# Varying an antibody Fv against a DUF1858 domain-containing protein

A glutamate on a helix of this DUF1858 domain-containing protein is met by tyrosine, arginine and serine from the starting antibody's light chain. All structures and binding changes described here come from computation, with nothing measured in the lab.

Target sequence: MIKITSETKLSDILKEYPWLKDELVKISPKFKMLKTPIAKVMMRKVDISKMSKISEIDVNTIITKLNELIESHNNEN

Starting Fv: VH: EVQLVESGGGLVQPGGSLRLSCAASGFTLSNFRIHWVRQAPGKGLEWVASISGDGGSTYYADSVKGRFTISADTSKNTAYLQMNSLRAEDTAVYYCARGPANYNPEALFAYWGQGTLVTVSS VL: DIQMTQSPSSLSASVGDRVTITCRASQSISKALAWYQQKPGKAPKLLIYSASWLRSGVPSRFSGSRSGTDFTLTISSLQPEDFATYYCQQYSSTPYTFGEGTKVEIK

Computed backbone of the complex, before any changes:
Amino acid sequence: MIKITSETKLSDILKEYPWLKDELVKISPKFKMLKTPIAKVMMRKVDISKMSKISEIDVNTIITKLNELIESHNNEN
Amino acid sequence: EVQLVESGGGLVQPGGSLRLSCAASGFTLSNFRIHWVRQAPGKGLEWVASISGDGGSTYYADSVKGRFTISADTSKNTAYLQMNSLRAEDTAVYYCARGPANYNPEALFAYWGQGTLVTVSS
Amino acid sequence: DIQMTQSPSSLSASVGDRVTITCRASQSISKALAWYQQKPGKAPKLLIYSASWLRSGVPSRFSGSRSGTDFTLTISSLQPEDFATYYCQQYSSTPYTFGEGTKVEIK
């Protein structure tokens, strides 16, 4: 399980957990654009801090939800 | 699967000592903060102490400062609570708990062990 | 220290009822508020974090809200398995503190 901080790139998270791109809308509907293949190529520099600015959700809440989704998925599989 | 298993509870006289263990599995201890939370019989929850997984940062509740020492052994993936100078009011079930990763929130308790009972009685 | 004042201390309700439990922080904790459910003989279970964020796997009948330093846990339609004691907890600063608990009993 990778360590996720405010500086972790979304592309690194999705490389490790590719299924997670379909779950990003559970955090915020504003992340819907990040799951498209074309937008994600342009957004390789997106980190958790930028996701926080996009969604207006604090970094700690985003990281908590991401880790929860990852751990929940691993328990089911 | 994330699991925490406490051990080392028991009956002890006032002024005595016990060491509790919190064996972690399903995650690497050094990446997370571990907390001890206690609950006296029939009472509410009280946070006791926390340690960063690398052992570098510790915090204690005032009620236990100077008497309890929290530690971690990353080679055994285990945290410990050394309890000295025990008092009757320390009687409780002691839980260890882990939050989401050690970057945040430090005291959000997503995973708990089953607890171990410490009884301090003369 | 941040005091968490939780009310009521106990309540009785019927299956299907809407249940509301409140918690007030003695000073600002922003959104750093969690809700736990505890059944007898078991460890607490995290339900809600960041005041209103439902943990994965928790039934959607549970919700949380915040107005300033006042926080609310709501169970929209009480089920038999919801018989438990509920605790709020602030995680803004040490010492981390819990409310005194609310025992929910099924009529």

Residues are numbered sequentially along each chain, with no antibody numbering scheme. That glutamate is target E68, contacted by light-chain Y49, R55 and S56. Light-chain S50 and W53 rest against target T61, while heavy-chain R98 and Y111 engage target E71. Each variant is built on and compared with the working design, the best so far.

## Light-chain S50→V

Following light-chain S50→V, predicted binding is greatly reduced. This CDR-L2 serine packs against target T61 and hydrogen-bonds to it, whereas the valine variant cannot be placed reliably on the target. Valine lacks the hydroxyl and adds a branch, either of which may disturb a close polar fit. Serine stays.

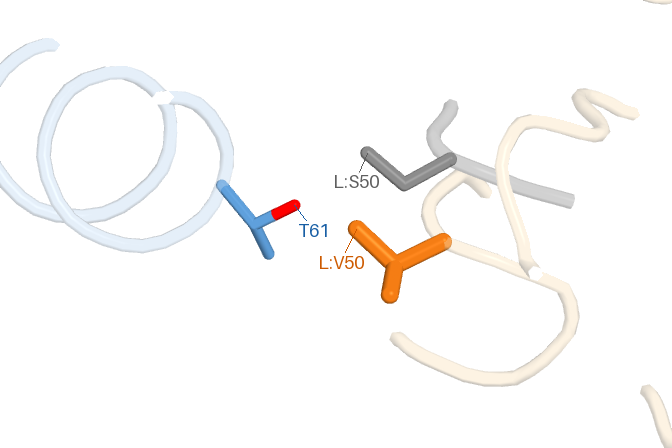
Light-chain S50→V beside target T61, with the old side chain gray, the new one orange and target residues blue. Here and below, any dashes link polar atoms that lie close in one sampled model; the text follows the consensus of the predictions, so the two can differ.

## Heavy-chain Y103→W + light-chain Y49→A

Predicted affinity after heavy-chain Y103→W + light-chain Y49→A is far lower, and no dependable complex emerges. Y103, in CDR-H3, has no consistent target contact. Framework Y49 lies against target T64 and E68 and hydrogen-bonds to E68. Losing its ring and hydroxyl is a plausible cause, although the tryptophan may contribute. Neither substitution is kept.

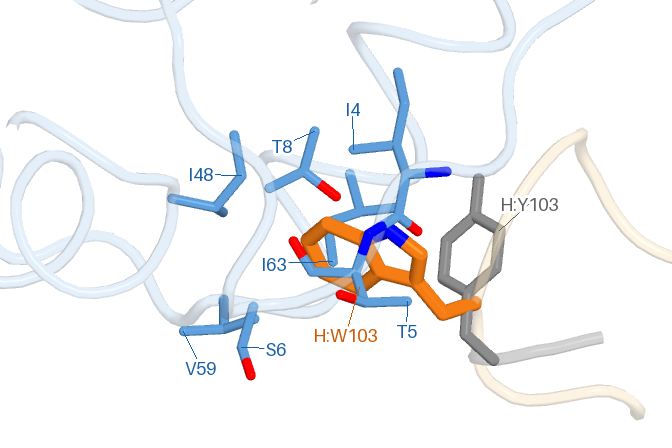
Heavy-chain Y103→W, overlaid on the earlier pose, near target I4, T5 and I63.

## Heavy-chain N104→S

If you make heavy-chain N104→S, predicted binding stays about level. This CDR-H3 asparagine only grazes target N60, I63 and T64, and the shorter serine finds no lasting partner. Light-chain L54 and R55 also lose contacts with target K65 and E68, respectively, at little apparent cost. The working design retains asparagine.

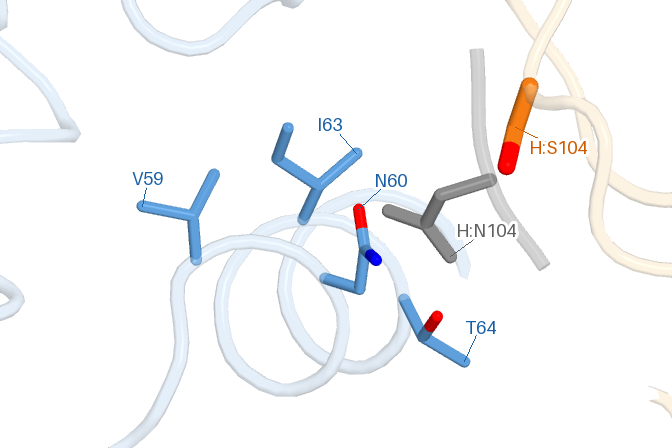
Heavy-chain N104→S near target N60, I63 and T64.

## Heavy-chain N104→Y + L108→Y

Heavy-chain N104→Y + L108→Y appears to impair predicted binding severely. Both original CDR-H3 residues brush target T64, and with the tyrosines the binder's position becomes uncertain. The rings may crowd the helix or reshape the loop, but their effects cannot be separated. Both are dropped.

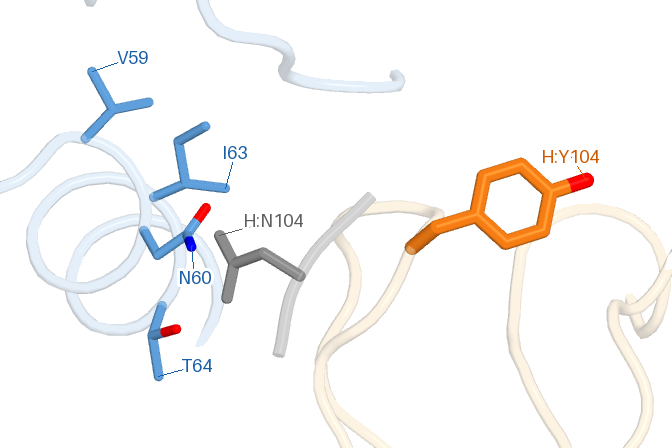
Heavy-chain N104→Y, overlaid on the earlier pose, near target N60, I63 and T64.

## Heavy-chain N102→Y + light-chain K31→N

With heavy-chain N102→Y + light-chain K31→N, predicted affinity rises. Y102 in CDR-H3 skims target K3, as asparagine did. In CDR-L1, N31 just reaches target D58, where lysine had no regular contact. Heavy-chain Y103 now packs against target T5, while light-chain R55 leaves target E68. These modest shifts do not clearly explain the gain or assign it to either substitution. The pair enters the working design.

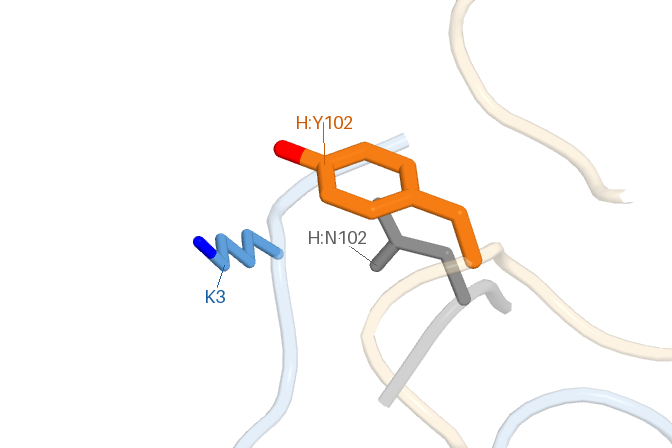
Heavy-chain N102→Y beside target K3.

## Heavy-chain L108→Y + light-chain S56→L

For heavy-chain L108→Y + light-chain S56→L, the modelled consequence is much worse binding, with no reliable placement. S56 in CDR-L2 hydrogen-bonds to target E68 through both backbone and side chain, and leucine has no hydroxyl to offer. However, L108→Y, near target T64, has now appeared in two unfavorable pairs and could be responsible. Neither is carried forward.

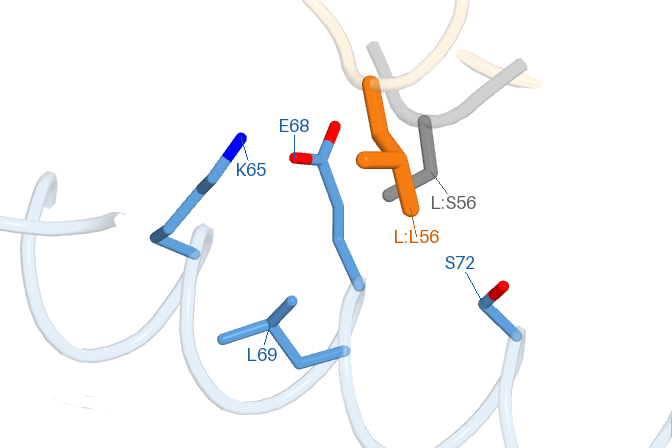
Light-chain S56→L near target K65, E68, L69 and S72.

## Light-chain Y49→W

Following light-chain Y49→W, predicted binding is reduced. Tyrosine packs on target T64 and hydrogen-bonds to E68, while tryptophan yields no trustworthy arrangement. Because this substitution stands alone, it suggests that an aromatic ring is not enough: tyrosine's shape and hydroxyl placement probably matter. Y49 remains.

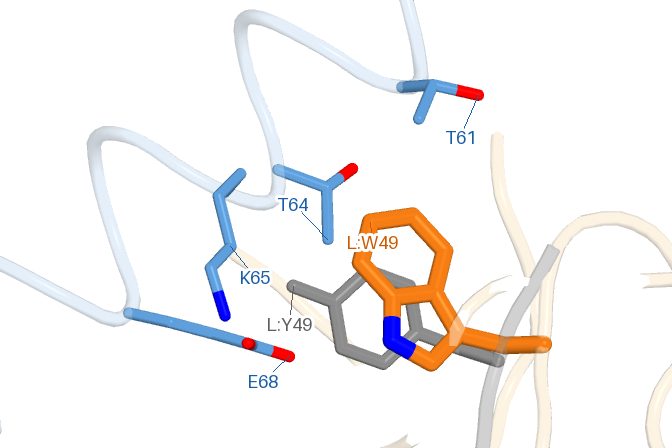
Light-chain Y49→W among target T61, T64, K65 and E68.

## Heavy-chain R98→L + light-chain S56→D

Computed affinity after heavy-chain R98→L + light-chain S56→D is sharply reduced, and the complex is poorly defined. Leucine cannot reproduce the salt bridge from R98, at the base of CDR-H3, to target E71. Aspartate puts negative charge where serine met target E68. Either could harm recognition of this acidic surface, and both are discarded.

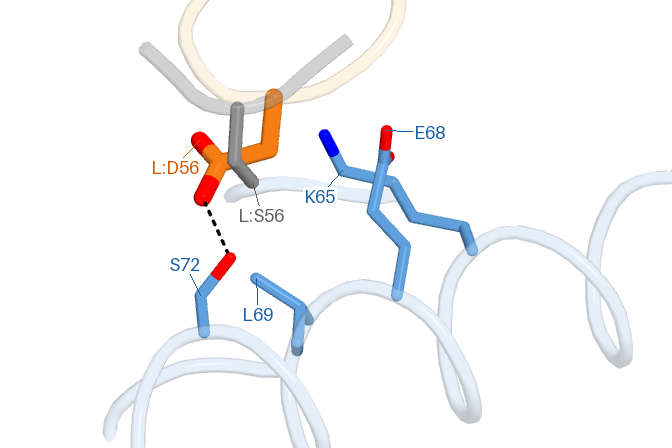
Light-chain S56→D near target K65, E68, L69 and S72.

## Light-chain S50→R

If you make light-chain S50→R, predicted binding goes down steeply. Serine's snug hydrogen bond with target T61 gives way to an unresolved binding geometry. Arginine can donate hydrogen bonds but is much longer. Together with the valine result, this suggests room for only a small polar residue, so serine is retained.

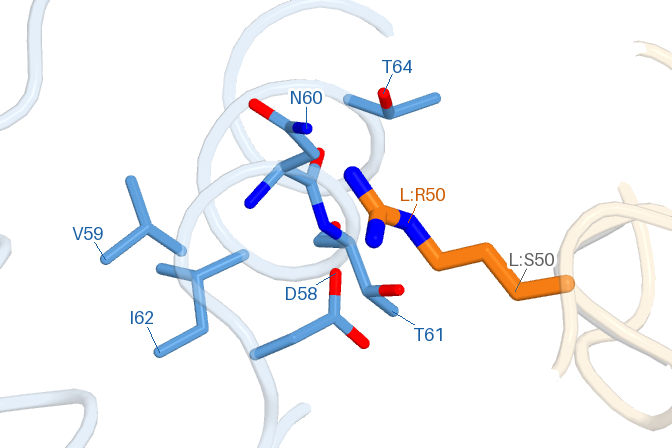
Light-chain S50→R, overlaid on the earlier pose, near target D58, N60, T61 and T64.

## Heavy-chain R98→K + E106→D + Y111→E + light-chain S56→G

Heavy-chain R98→K + E106→D + Y111→E + light-chain S56→G appears to weaken modelled binding greatly, leaving no credible pose. Lysine keeps R98's charge but alters its reach toward target E71, and glutamate replaces Y111's hydrogen bond to E71 with possible repulsion. Aspartate shortens E106, which packs on target N60 and hydrogen-bonds to T64, while keeping its like charge near D58. Glycine removes the hydroxyl facing target E68. No single cause can be identified, and none of these is kept.

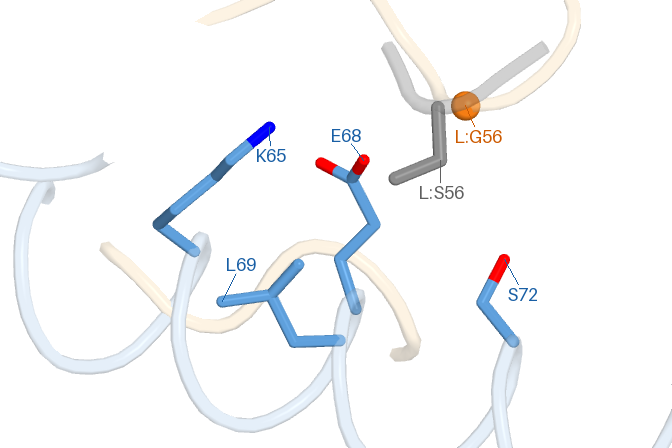
Light-chain S56→G, overlaid on the earlier pose, near target K65, E68, L69 and S72.

## Light-chain S56→T

With light-chain S56→T, predicted affinity stays roughly where it was. Threonine preserves serine's packing and hydrogen bonds with target E68 and adds a hydrogen bond to K65. Light-chain R55 also returns to E68. Extra contacts evidently need not bring a computed gain, and the working design keeps serine.

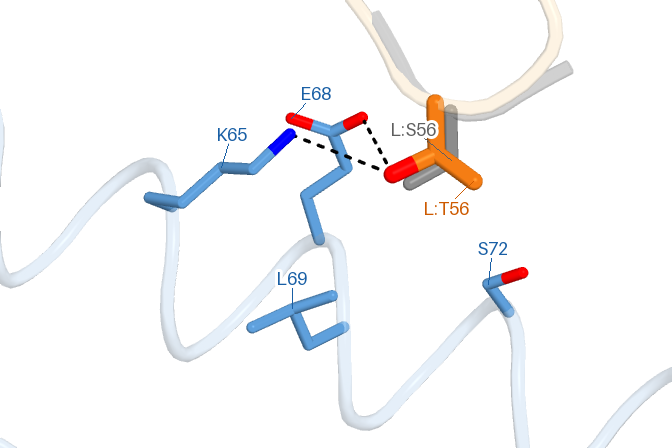
Light-chain S56→T near target K65, E68, L69 and S72.

## Light-chain L54→I

For light-chain L54→I, the prediction is that binding holds. Both residues make only glancing contact with target K65 and E68, so rearranging this CDR-L2 side chain probably changes little at the interface. Isoleucine is not adopted.

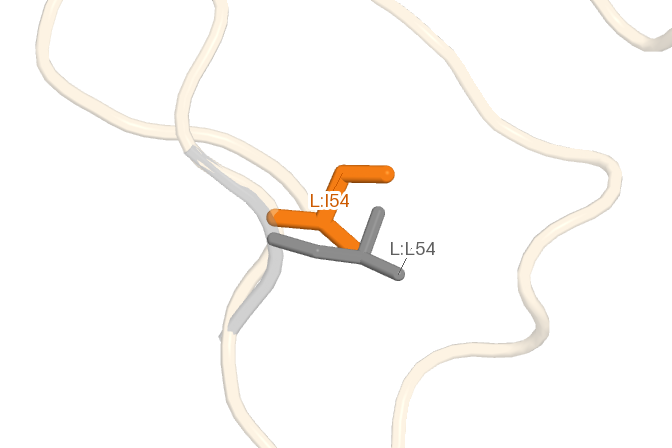
Light-chain L54→I, with no target residue close enough to be drawn.

## Heavy-chain Y102→D + light-chain S56→V

Following heavy-chain Y102→D + light-chain S56→V, predicted binding is essentially unaltered. Aspartate loses tyrosine's faint contact with target K3, and heavy-chain Y103 leaves target T5. Valine gives up the side-chain hydrogen bond to target E68 but keeps the backbone one and packs against E68 and S72. Unless the substitutions offset each other, neither the ring at 102 nor the hydroxyl at 56 seems essential. The working design is unchanged.

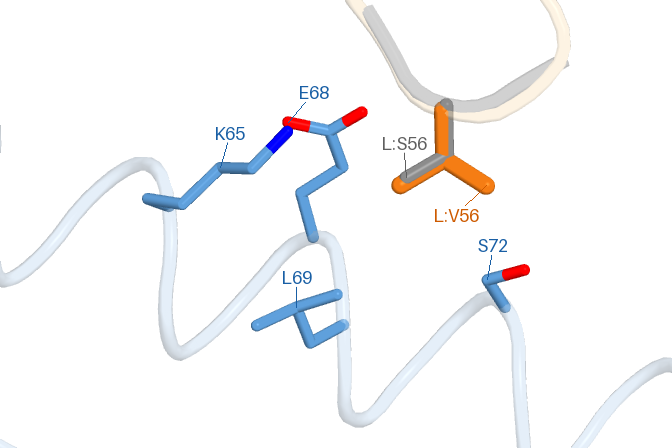
Light-chain S56→V near target K65, E68, L69 and S72.

## Heavy-chain P105→T + light-chain Y49→I

Predicted affinity after heavy-chain P105→T + light-chain Y49→I is much lower, with no settled pose. P105 no longer contacts the target consistently, though proline may restrain CDR-H3. Isoleucine removes Y49's ring from target T64 and its hydrogen bond to E68. This fits the other Y49 results, but the proline's share is unknown. Both are rejected.

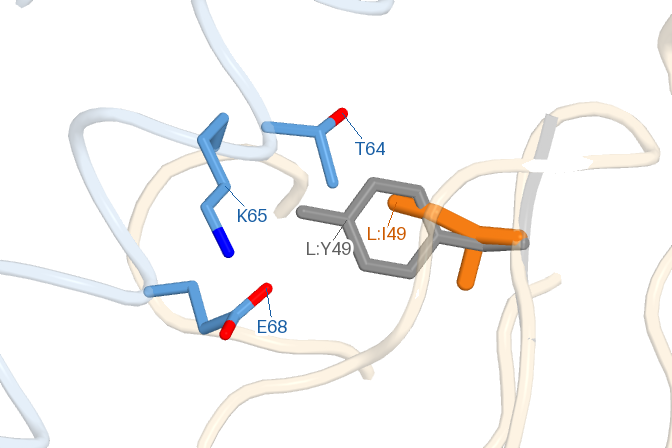
Light-chain Y49→I, overlaid on the earlier pose, near target T64, K65 and E68.

## Heavy-chain A107→G + light-chain A32→Y + W53→F + L54→V

If you make heavy-chain A107→G + light-chain A32→Y + W53→F + L54→V, predicted binding goes up. In CDR-L1, Y32 packs against and hydrogen-bonds to target D58, which alanine did not engage. The smaller F53 keeps tryptophan's packing on target I57 and T61 but loses I27 and K65. V54 forms a backbone hydrogen bond to K65, where leucine only grazed. Position 107 in CDR-H3 has no steady contact before or after.

Elsewhere, light-chain N31 hydrogen-bonds to target D58, heavy-chain N104 hydrogen-bonds to target N60, and light-chain R55 packs on target E68. Supplying donors to D58's carboxylate is a plausible benefit, though no substitution is isolated. All four join the working design.

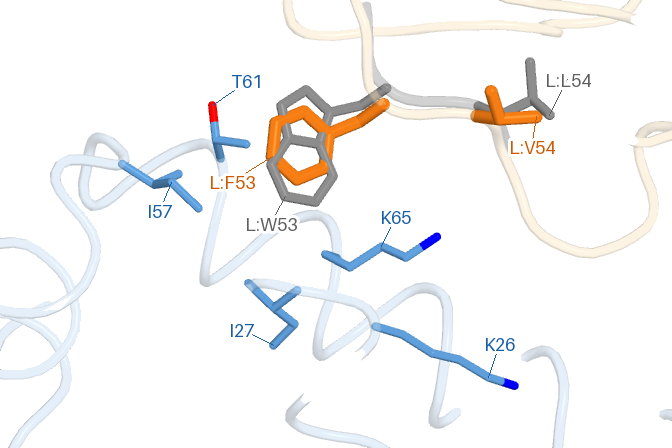
Light-chain W53→F + L54→V near target I27, I57, T61 and K65.

## Heavy-chain Y103→K

Heavy-chain Y103→K appears to improve predicted binding. Tyrosine was packing on target K3, whereas lysine has no persistent contact. Heavy-chain Y102 now packs on target T5, and heavy-chain N104 loses its hydrogen bond to target N60. The loop may settle more favorably, but the contacts alone do not explain the gain. Lysine is kept.

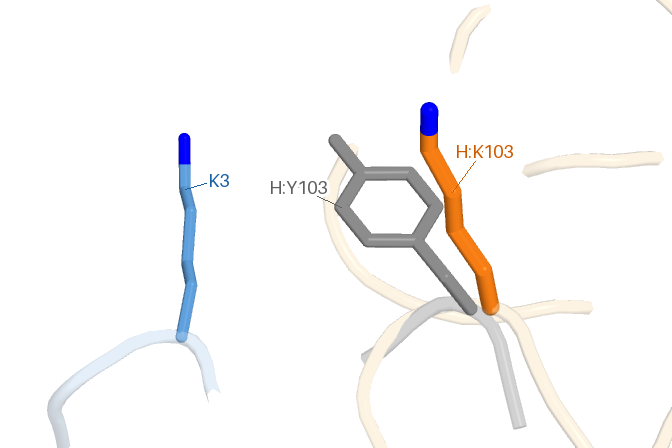
Heavy-chain Y103→K beside target K3.

## The final design

The best design carries heavy-chain N102→Y + Y103→K + A107→G and light-chain K31→N + A32→Y + W53→F + L54→V. It is predicted to bind far better than the starting Fv, with a confidently modelled interface.

Final Fv: VH: EVQLVESGGGLVQPGGSLRLSCAASGFTLSNFRIHWVRQAPGKGLEWVASISGDGGSTYYADSVKGRFTISADTSKNTAYLQMNSLRAEDTAVYYCARGPAYKNPEGLFAYWGQGTLVTVSS VL: DIQMTQSPSSLSASVGDRVTITCRASQSISNYLAWYQQKPGKAPKLLIYSASFVRSGVPSRFSGSRSGTDFTLTISSLQPEDFATYYCQQYSSTPYTFGEGTKVEIK

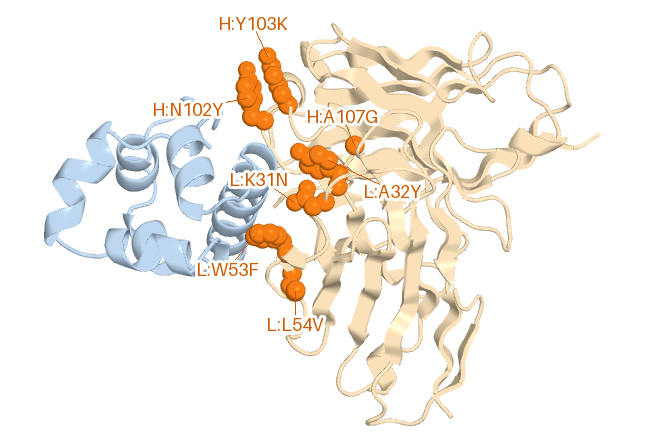
The final complex, with the target pale blue, the binder pale orange and side chains that differ from the start shown as orange spheres.

## What this target wants from a binder

The predictions favor a close fit along the target helix from T61 to E71. Light-chain 49 calls for tyrosine, which covers target T64, K65 and E68, and light-chain 50 for a small serine against T61. Phenylalanine at light-chain 53 suffices to cover target I57 and T61. Light-chain 54 and 56 bond to target K65 and E68 through their backbones, and compact serine, threonine or valine appears acceptable at 56.

The target's acidic residues suit hydrogen-bond donors and positive charge: light-chain N31 and Y32 at D58, and heavy-chain R98 and Y111 at E71, although none is tested alone. At the edge, heavy-chain Y102 rests on target K3 and T5, and lysine is favored over tyrosine at heavy-chain 103.

The predictions argue most directly against replacing light-chain Y49 or enlarging S50. With less certainty, since these changes come only in combinations, they also discourage tyrosine at heavy-chain 108, disrupting the partners of target E71, and placing acidic side chains opposite E68 or E71.